Designing a minibinder against cytochrome b-c1 complex subunit 6

The target, cytochrome b-c1 complex subunit 6 from Hyalella azteca: MSLKDLKVHAAAPEEEEEEELVDPHDVLKEKCTATSTCTALKEKLDECSDRVNSKSNTTETCYEELIDLIQCVDHCLEKTLFSKLA

The starting binder, 85 residues long: GKKKELKEIIKELKRKFREARKSSKSSKELQREYTEIMTELLRAFNDAQLGDPEAMKAAAAAVLTGSAAEAAKKMFKIFEDAIND

In silico complex, binder last:
């Protein structure tokens, strides 16, 4: 694996290891979203999104539901990431 | 107006994002900061009542995939595009 030749050109390739925290984070994020608590929040977000899409003149938004989901997944990742890093 | 305020908020949040990327903070601290940046951005758009179902859908997808850093980058682009319309 001679990566030194392409590292100067790595900005064009999709190698973003040092700019991303790409560990098993993606796997953990999927697991966290699948928990019953975070899944319920995702369902609330989906219900809000469907409601907004079905109305042509609503001012309702779904940002609060998305914030709740973000915080749920972050809390789960914090706990899970701790366990993995130990 | 509302667009000017949102542009200032986005500029500040992008500065916070760049500073976090250059910092020596732990992965846990970085994840928390990126999450805070994303929630502040969403709260700003909620307060401005700038509802865009496509931006909302794209933001939801960005949050569910990739690292927190990648999600934040995607959200900046999504909401910058929403303002520039």
């Amino acid at each position: 694996m001679s990566l030194k030749d392409l590292k100067v050109h790595a900005a064009a390739p999709e190698e973003e290891e040092e700019e991303e925290l790409v560990d098993p984070h993606d796997v953990l994020k999927e697991k966290c979203t699948a928990t019953s608590t975070c899944t319920a929040l995702k369902e609330k977000l989906d219900e809000c999104s469907d409601r907004v899409n079905s109305k042509s003149n609503t001012t309702e938004t779904c940002y609060e539901e998305l914030i709740d989901l973000i915080q749920c997944v972050d809390h789960c990742l914090e706990k899970t990431l701790f366990s993995k890093l130990a | 107006g509302k667009k000017k305020e949102l542009k200032e908020i986005i500029k500040e949040l992008k500065r916070k994002f760049r500073e976090a990327r250059k910092s020596s903070k732990s992965s846990k601290e970085l994840q928390r900061e990126y999450t805070e940046i994303m929630t502040e951005l969403l709260r700003a758009f909620n307060d401005a009542q700038l509802g865009d179902p496509e931006a909302m859908k794209a933001a939801a997808a960005a949050v569910l995939t990739g690292s927190a850093a990648e999600a934040a980058k995607k959200m900046f682009k999504i909401f910058e595009d929403a303002i520039n319309d």

The site is mostly helical. The binder's second and third helices cover an apolar patch formed by target Y63, L66, I67 and I70, with target T61, K29, D74 and E78 around its edges. Every structure and binding effect described here is computed, and none has been measured.

Each step applies substitutions to the current lead, initially the starting binder, and is compared with it. Substituted positions belong to the binder, and the residues they contact belong to the target.

Step 1. Q31->N/T35->K/M56->L. Q31 and T35 both hydrogen-bond to target D74, while M56 rests against C62, Y63 and L66. Predicted binding is essentially unchanged, so the starting design stays. N31 turns to F82, K35 forms a salt bridge with D74, and L56 reaches L45 and S49 as well. These gains may simply offset the lost hydrogen bonds.

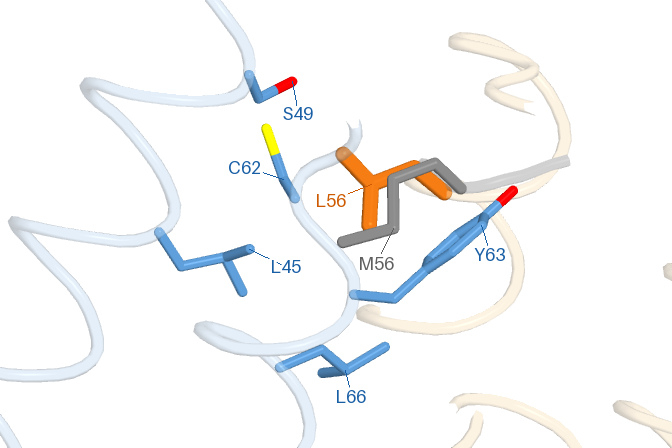
M56->L among target L45, S49, C62, Y63 and L66, with the old side chain gray, the new one orange and the target blue. Throughout, dashed lines are the polar contacts of just the one model drawn; the text follows the consensus of the predictions, so the two can differ.

Step 2. K28->L/R32->E/D52->R. K28 lies against target E78 and F82, R32 grazes E78, and D52 grazes Y63. The variant is a comparable predicted binder and is not kept. L28 preserves the contacts of the lysine, and R52 remains marginal. E32 brings a like charge near E78, a repulsion that this probably solvent-exposed edge seems to tolerate.

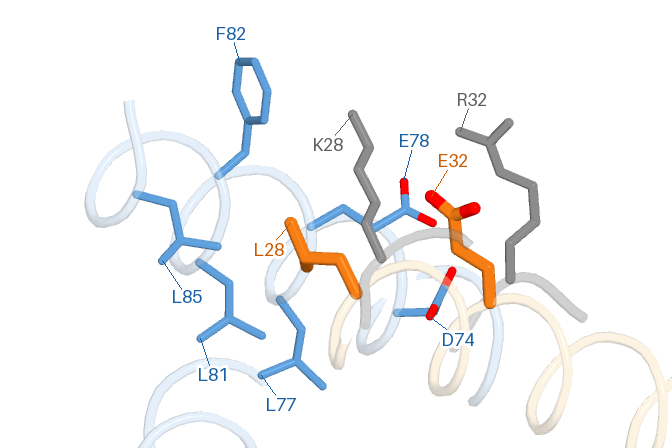
K28->L and R32->E near target E78 and F82.

Step 3. N46->H/M56->Q/A60->I. N46 hydrogen-bonds to target T61 and touches Y63, M56 contacts C62, Y63 and L66, and A60 hardly reaches L45 and L66. Predicted binding is improved, and this becomes the current lead. H46 keeps the bond to T61 and adds one to E64, Q56 bonds to the backbone of C62, and I60 fills the space against L45 and L66. Polar groups by the target loop and more bulk by the leucines both make chemical sense, but their contributions cannot be separated.

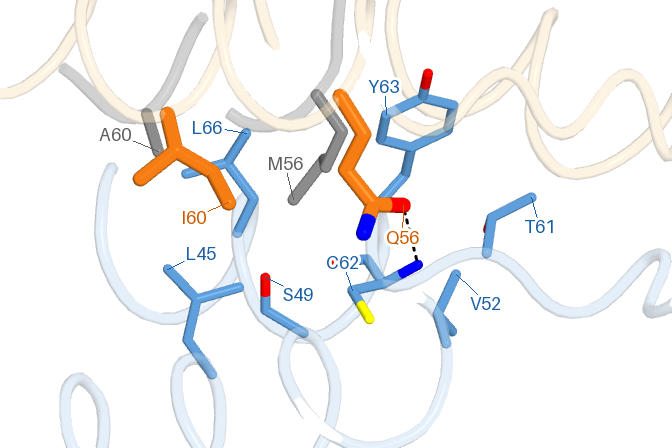
M56->Q and A60->I with target L45, C62, Y63 and L66.

Step 4. Q31->K/L42->Y/H46->L. Q31 bonds to target D74 and touches L77, L42 sits against Y63, L66 and I67, and H46 bonds to T61 and E64. This is a far poorer predicted binder, with no reliable placement on the target, and it is dropped. Tyrosine may crowd the apolar patch, and leucine cannot make the hydrogen bonds of histidine, but the cause is uncertain.

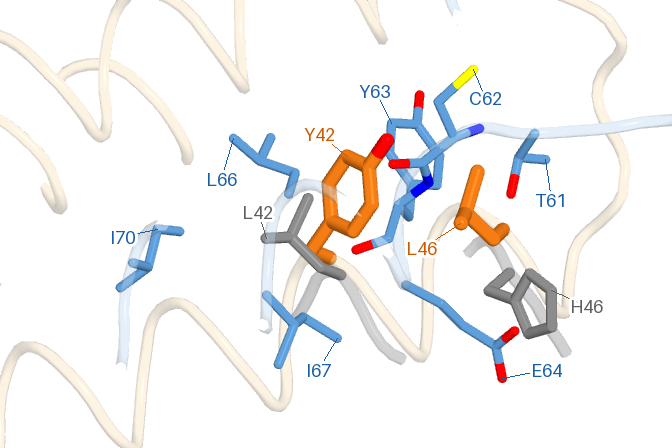
L42->Y and H46->L, laid onto the earlier pose, near target T61, Y63, E64, L66 and I67.

Step 5. T39->Q/Q56->S/T65->I. T39 touches target I67, Q56 bonds to the C62 backbone, and T65 makes a backbone hydrogen bond with K29. Predicted binding is sharply reduced, and the current lead stands. No dependable complex emerges to inspect. Serine may be too short to reach C62, or glutamine may fit poorly beside I67.

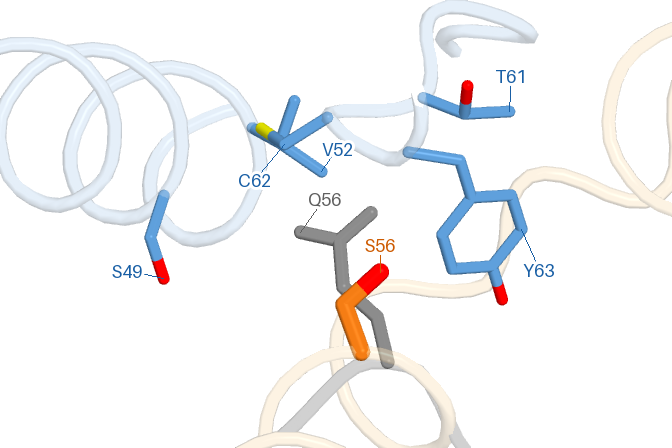
Q56->S, laid onto the earlier pose, beside target T61, C62 and Y63.

Step 6. T39->I/F45->A. T39 contacts target I67, and F45 contacts Y63. The pair leaves predicted binding about the same and is not adopted. I39 spreads across I67, I70 and Q71, and A45 still touches Y63, but binder Q31 and T35 lose their hydrogen bonds to D74. Gains and losses may cancel. In this combination, at least, the ring at 45 is dispensable.

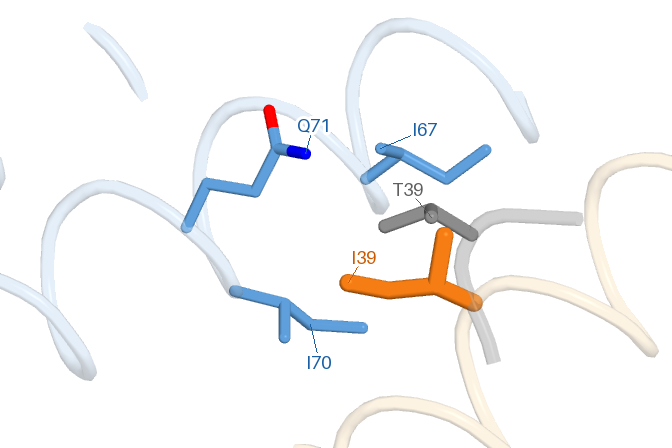
T39->I beside target I67, I70 and Q71.

Step 7. L42->Q/Q49->Y/F79->Y. L42 lies on target Y63, L66 and I67, Q49 skims T59, and F79 leans on Y63. The result is a much poorer predicted binder whose position on the target is unresolved, and it is discarded. Putting an amide and a hydroxyl into an apolar contact probably costs them water without supplying new partners, though Y49 could also contribute.

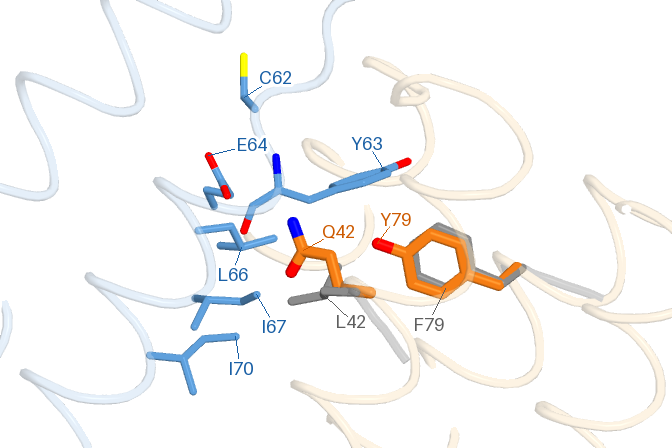
L42->Q and F79->Y, laid onto the earlier pose, around target Y63, L66 and I67.

Step 8. K28->L/L64->M. In the current lead K28 forms a salt bridge with target E78, and L64 touches K42. Predicted binding is effectively unchanged, so neither substitution is kept. L28 lies against E78 and F82, and M64 retains the K42 contact. Together with step 2, this suggests that apolar contact at 28 can stand in for the positive charge.

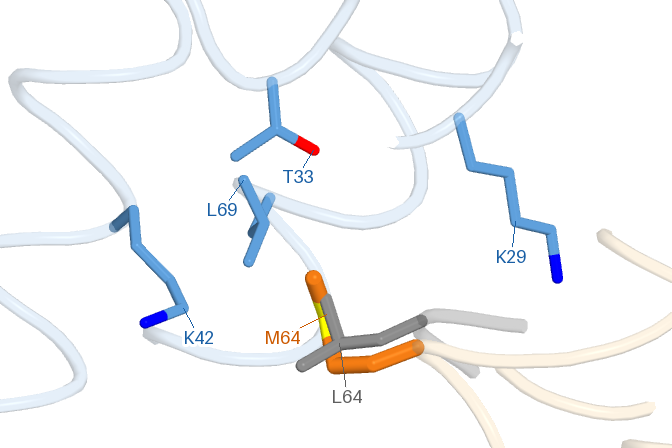
L64->M near target K29, T33, K42 and L69.

Step 9. G51->S/V63->I. G51 only brushes target T59 and T61, while V63 touches I70 and bonds through its backbone to K29. The variant is neither a better nor a poorer predicted binder and is set aside. S51 bonds to the backbone of E60 and I63 also reaches L66, while binder L64 loses touch with K42. Added contacts do not necessarily bring a net gain.

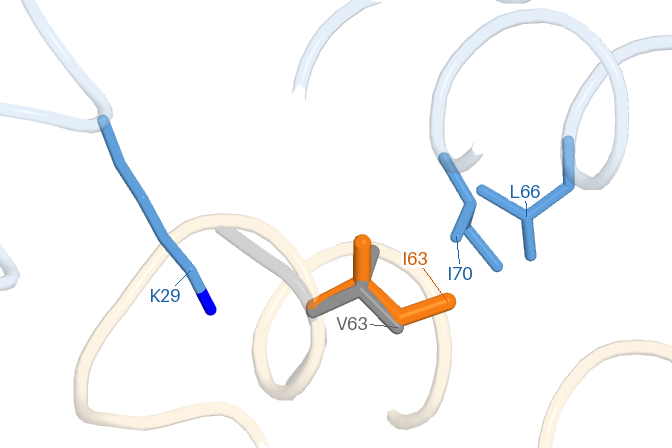
V63->I with target K29, L66 and I70.

Step 10. A59->V/T65->R. A59 has only a slight contact with target L66, and T65 makes its backbone bond to K29. The pair gives a better predicted binder, which takes over as the current lead. R65 keeps that bond and adds a salt bridge with D26, while V59 still only skims L66. Binder G51 also gains a backbone bond with T59. The new charge pair is a plausible explanation, although neither substitution is tested alone.

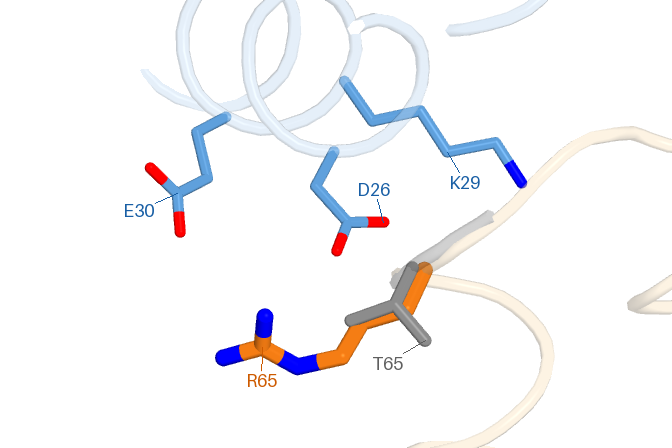
T65->R beside target D26, K29 and E30.

Step 11. K28->E/L42->Y/F79->I. K28 touches target F82, L42 covers Y63, L66 and I67, and F79 meets Y63. Predicted binding is greatly reduced, no trustworthy pose is found, and the variant is dropped. L42->Y recurs from step 4 with different companions, strengthening the suspicion that tyrosine does not fit there. An acid near target E78 or the loss of the ring at 79 could also matter.

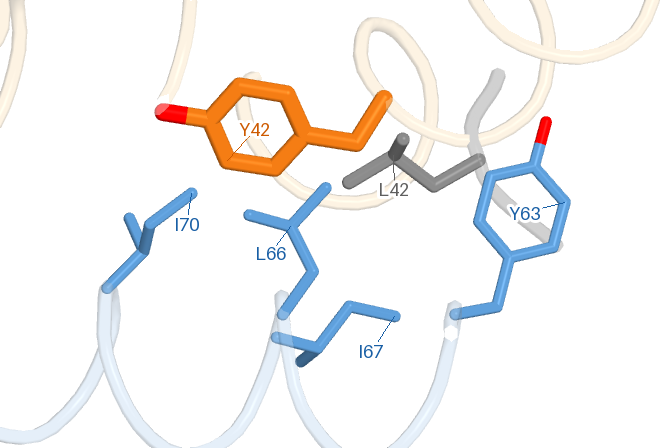
L42->Y against target Y63, L66, I67 and I70.

Step 12. R32->N/T35->D/L64->E. R32 forms a salt bridge with target E78, T35 hydrogen-bonds to D74, and L64 sits loosely near K29, T33, K42 and L69. This is a poorer predicted binder, so the current lead remains. E64 gains a salt bridge with K42, but N32 loses the one with E78, and binder R65 loses its bridge to D26. D35 also sets a negative charge beside D74. That repulsion is a likely contributor, since lysine at 35 is tolerated in step 1.

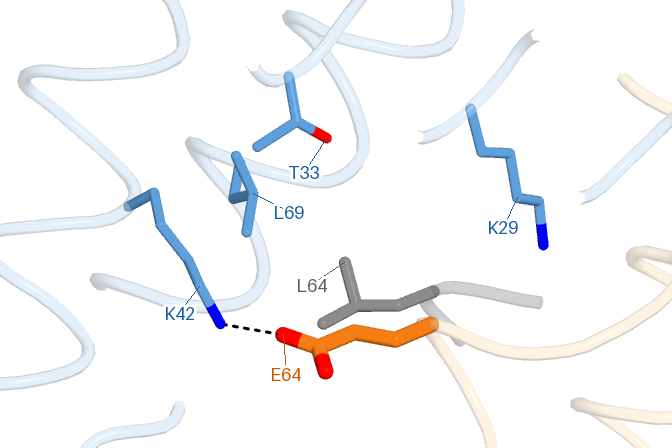
L64->E among target K29, T33, K42 and L69.

Step 13. D52->E/Q56->R/F79->I. D52 grazes target Y63, Q56 bonds to the C62 backbone and touches Y63, and F79 also contacts Y63. Predicted binding is severely reduced, with no credible docked arrangement, and nothing is carried forward. Arginine may be too long for the space at 56, and isoleucine may support Y63 less well than phenylalanine does.

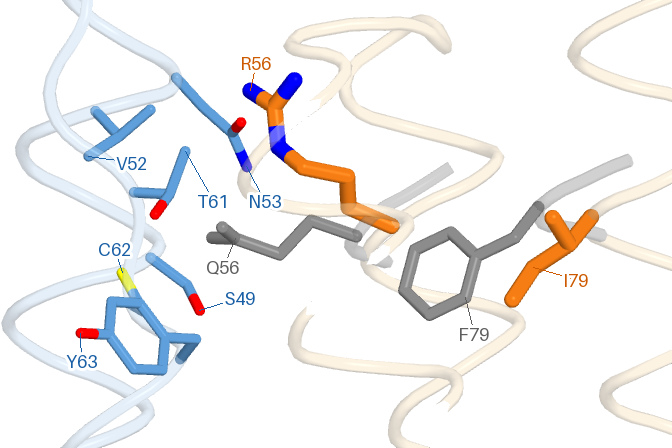
Q56->R and F79->I, laid onto the earlier pose, near target T61, C62 and Y63.

Step 14. Q31->L/D52->S/V63->A. Q31 bonds to target D74 and touches L77, D52 lies just within reach of Y63, and V63 contacts L66 and I70 while its backbone bonds to K29. Predicted binding is improved, making this the current lead. L31 rests on D74 and L77, S52 has no persistent contact, and A63 keeps the contacts of valine. Binder Q56 adds a bond to the E60 backbone. Leucine may suit the L77 surface, and removing an acid may help against an acidic target, but the credit is shared.

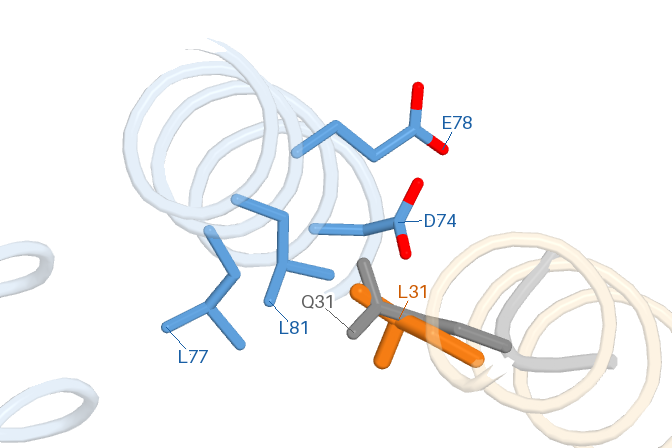
Q31->L near target D74, L77, E78 and L81.

Step 15. T39->I/H46->P/V59->I. T39 touches target I67, H46 bonds to T61 and contacts Y63 and E64, and V59 now meets Y63. The variant is a far poorer predicted binder and is not kept. The binder shifts: I39 lies on Y63, E64 and I67, P46 only brushes T59, I59 makes little contact, and binder L31 leaves D74 and L77. Since I39 is tolerated in step 6, proline is the main suspect, as it removes the T61 bond and tends to disrupt helices.

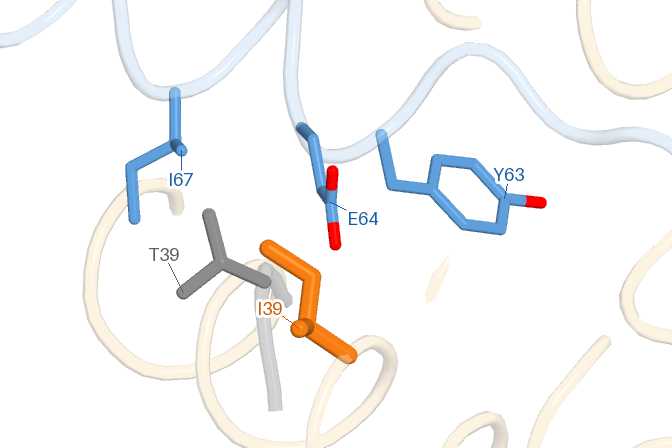
T39->I with target Y63, E64 and I67, the old binder laid onto the new pose.

Step 16. I60->L/S67->G/A71->R. I60 contacts target L45, S67 contacts H25, and A71 is only just in touch with K29. Predicted binding is greatly reduced, and the current lead holds. L60 reaches L45 and L66, and R71 forms a salt bridge with D74, but G67 leaves H25 and binder A63 loses its backbone bond to K29. Glycine may loosen the loop, though the contacts do not readily explain so large a drop.

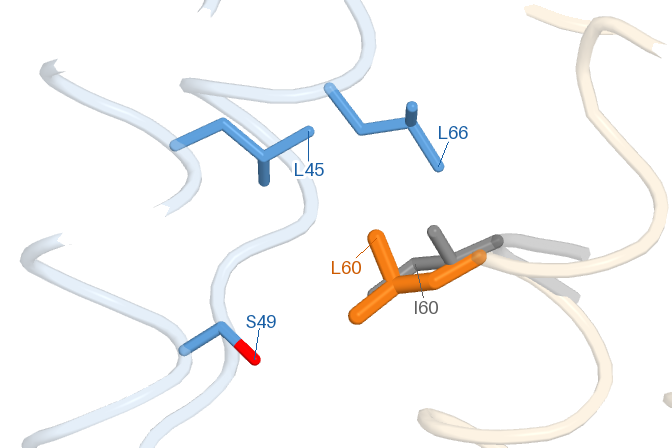
I60->L beside target L45, S49 and L66, the old binder laid onto the new pose.

The best design overall is that of step 14, a far better predicted binder than the start, with a confidently modelled interface. It carries Q31->L/N46->H/D52->S/M56->Q/A59->V/A60->I/V63->A/T65->R, accumulated in steps 3, 10 and 14.

Its sequence: GKKKELKEIIKELKRKFREARKSSKSSKELLREYTEIMTELLRAFHDAQLGSPEAQKAVIAAALRGSAAEAAKKMFKIFEDAIND

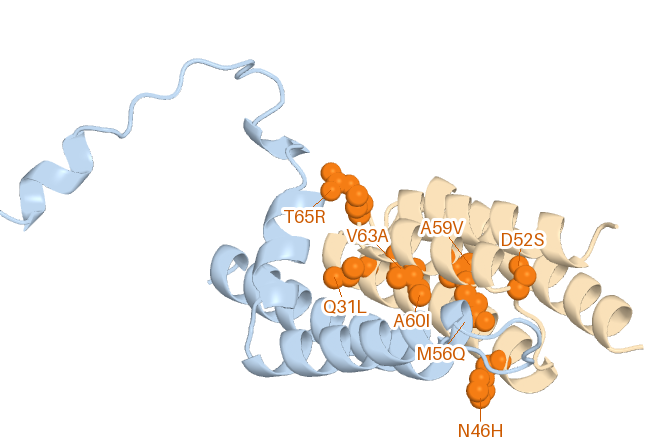
The final complex, with the target pale blue, the binder pale orange and side chains that differ from the start as orange spheres.

The predictions favor an apolar center over target Y63, L66, I67 and I70, with leucine at binder position 42, phenylalanine at 79 and isoleucine at 60 reaching toward target L45. Alanine suffices at 63. Beside this center they favor hydrogen-bonding side chains, with binder H46 facing target T61 and binder Q56 meeting the backbone of E60 and C62. At the edges they favor binder R65 against target D26, backbone bonds from binder 63, 65 and 66 to target K29, and binder L31 and T35 by target L77 and D74. Binder positions 28 and 45 appear more forgiving.

The predictions disfavor variants with tyrosine or glutamine at 42, leucine or proline at 46, serine or arginine at 56, a replacement for F79, an acid at 35, or the combination L60, G67 and R71. Every step changes several residues at once, so these preferences are inferences from combinations.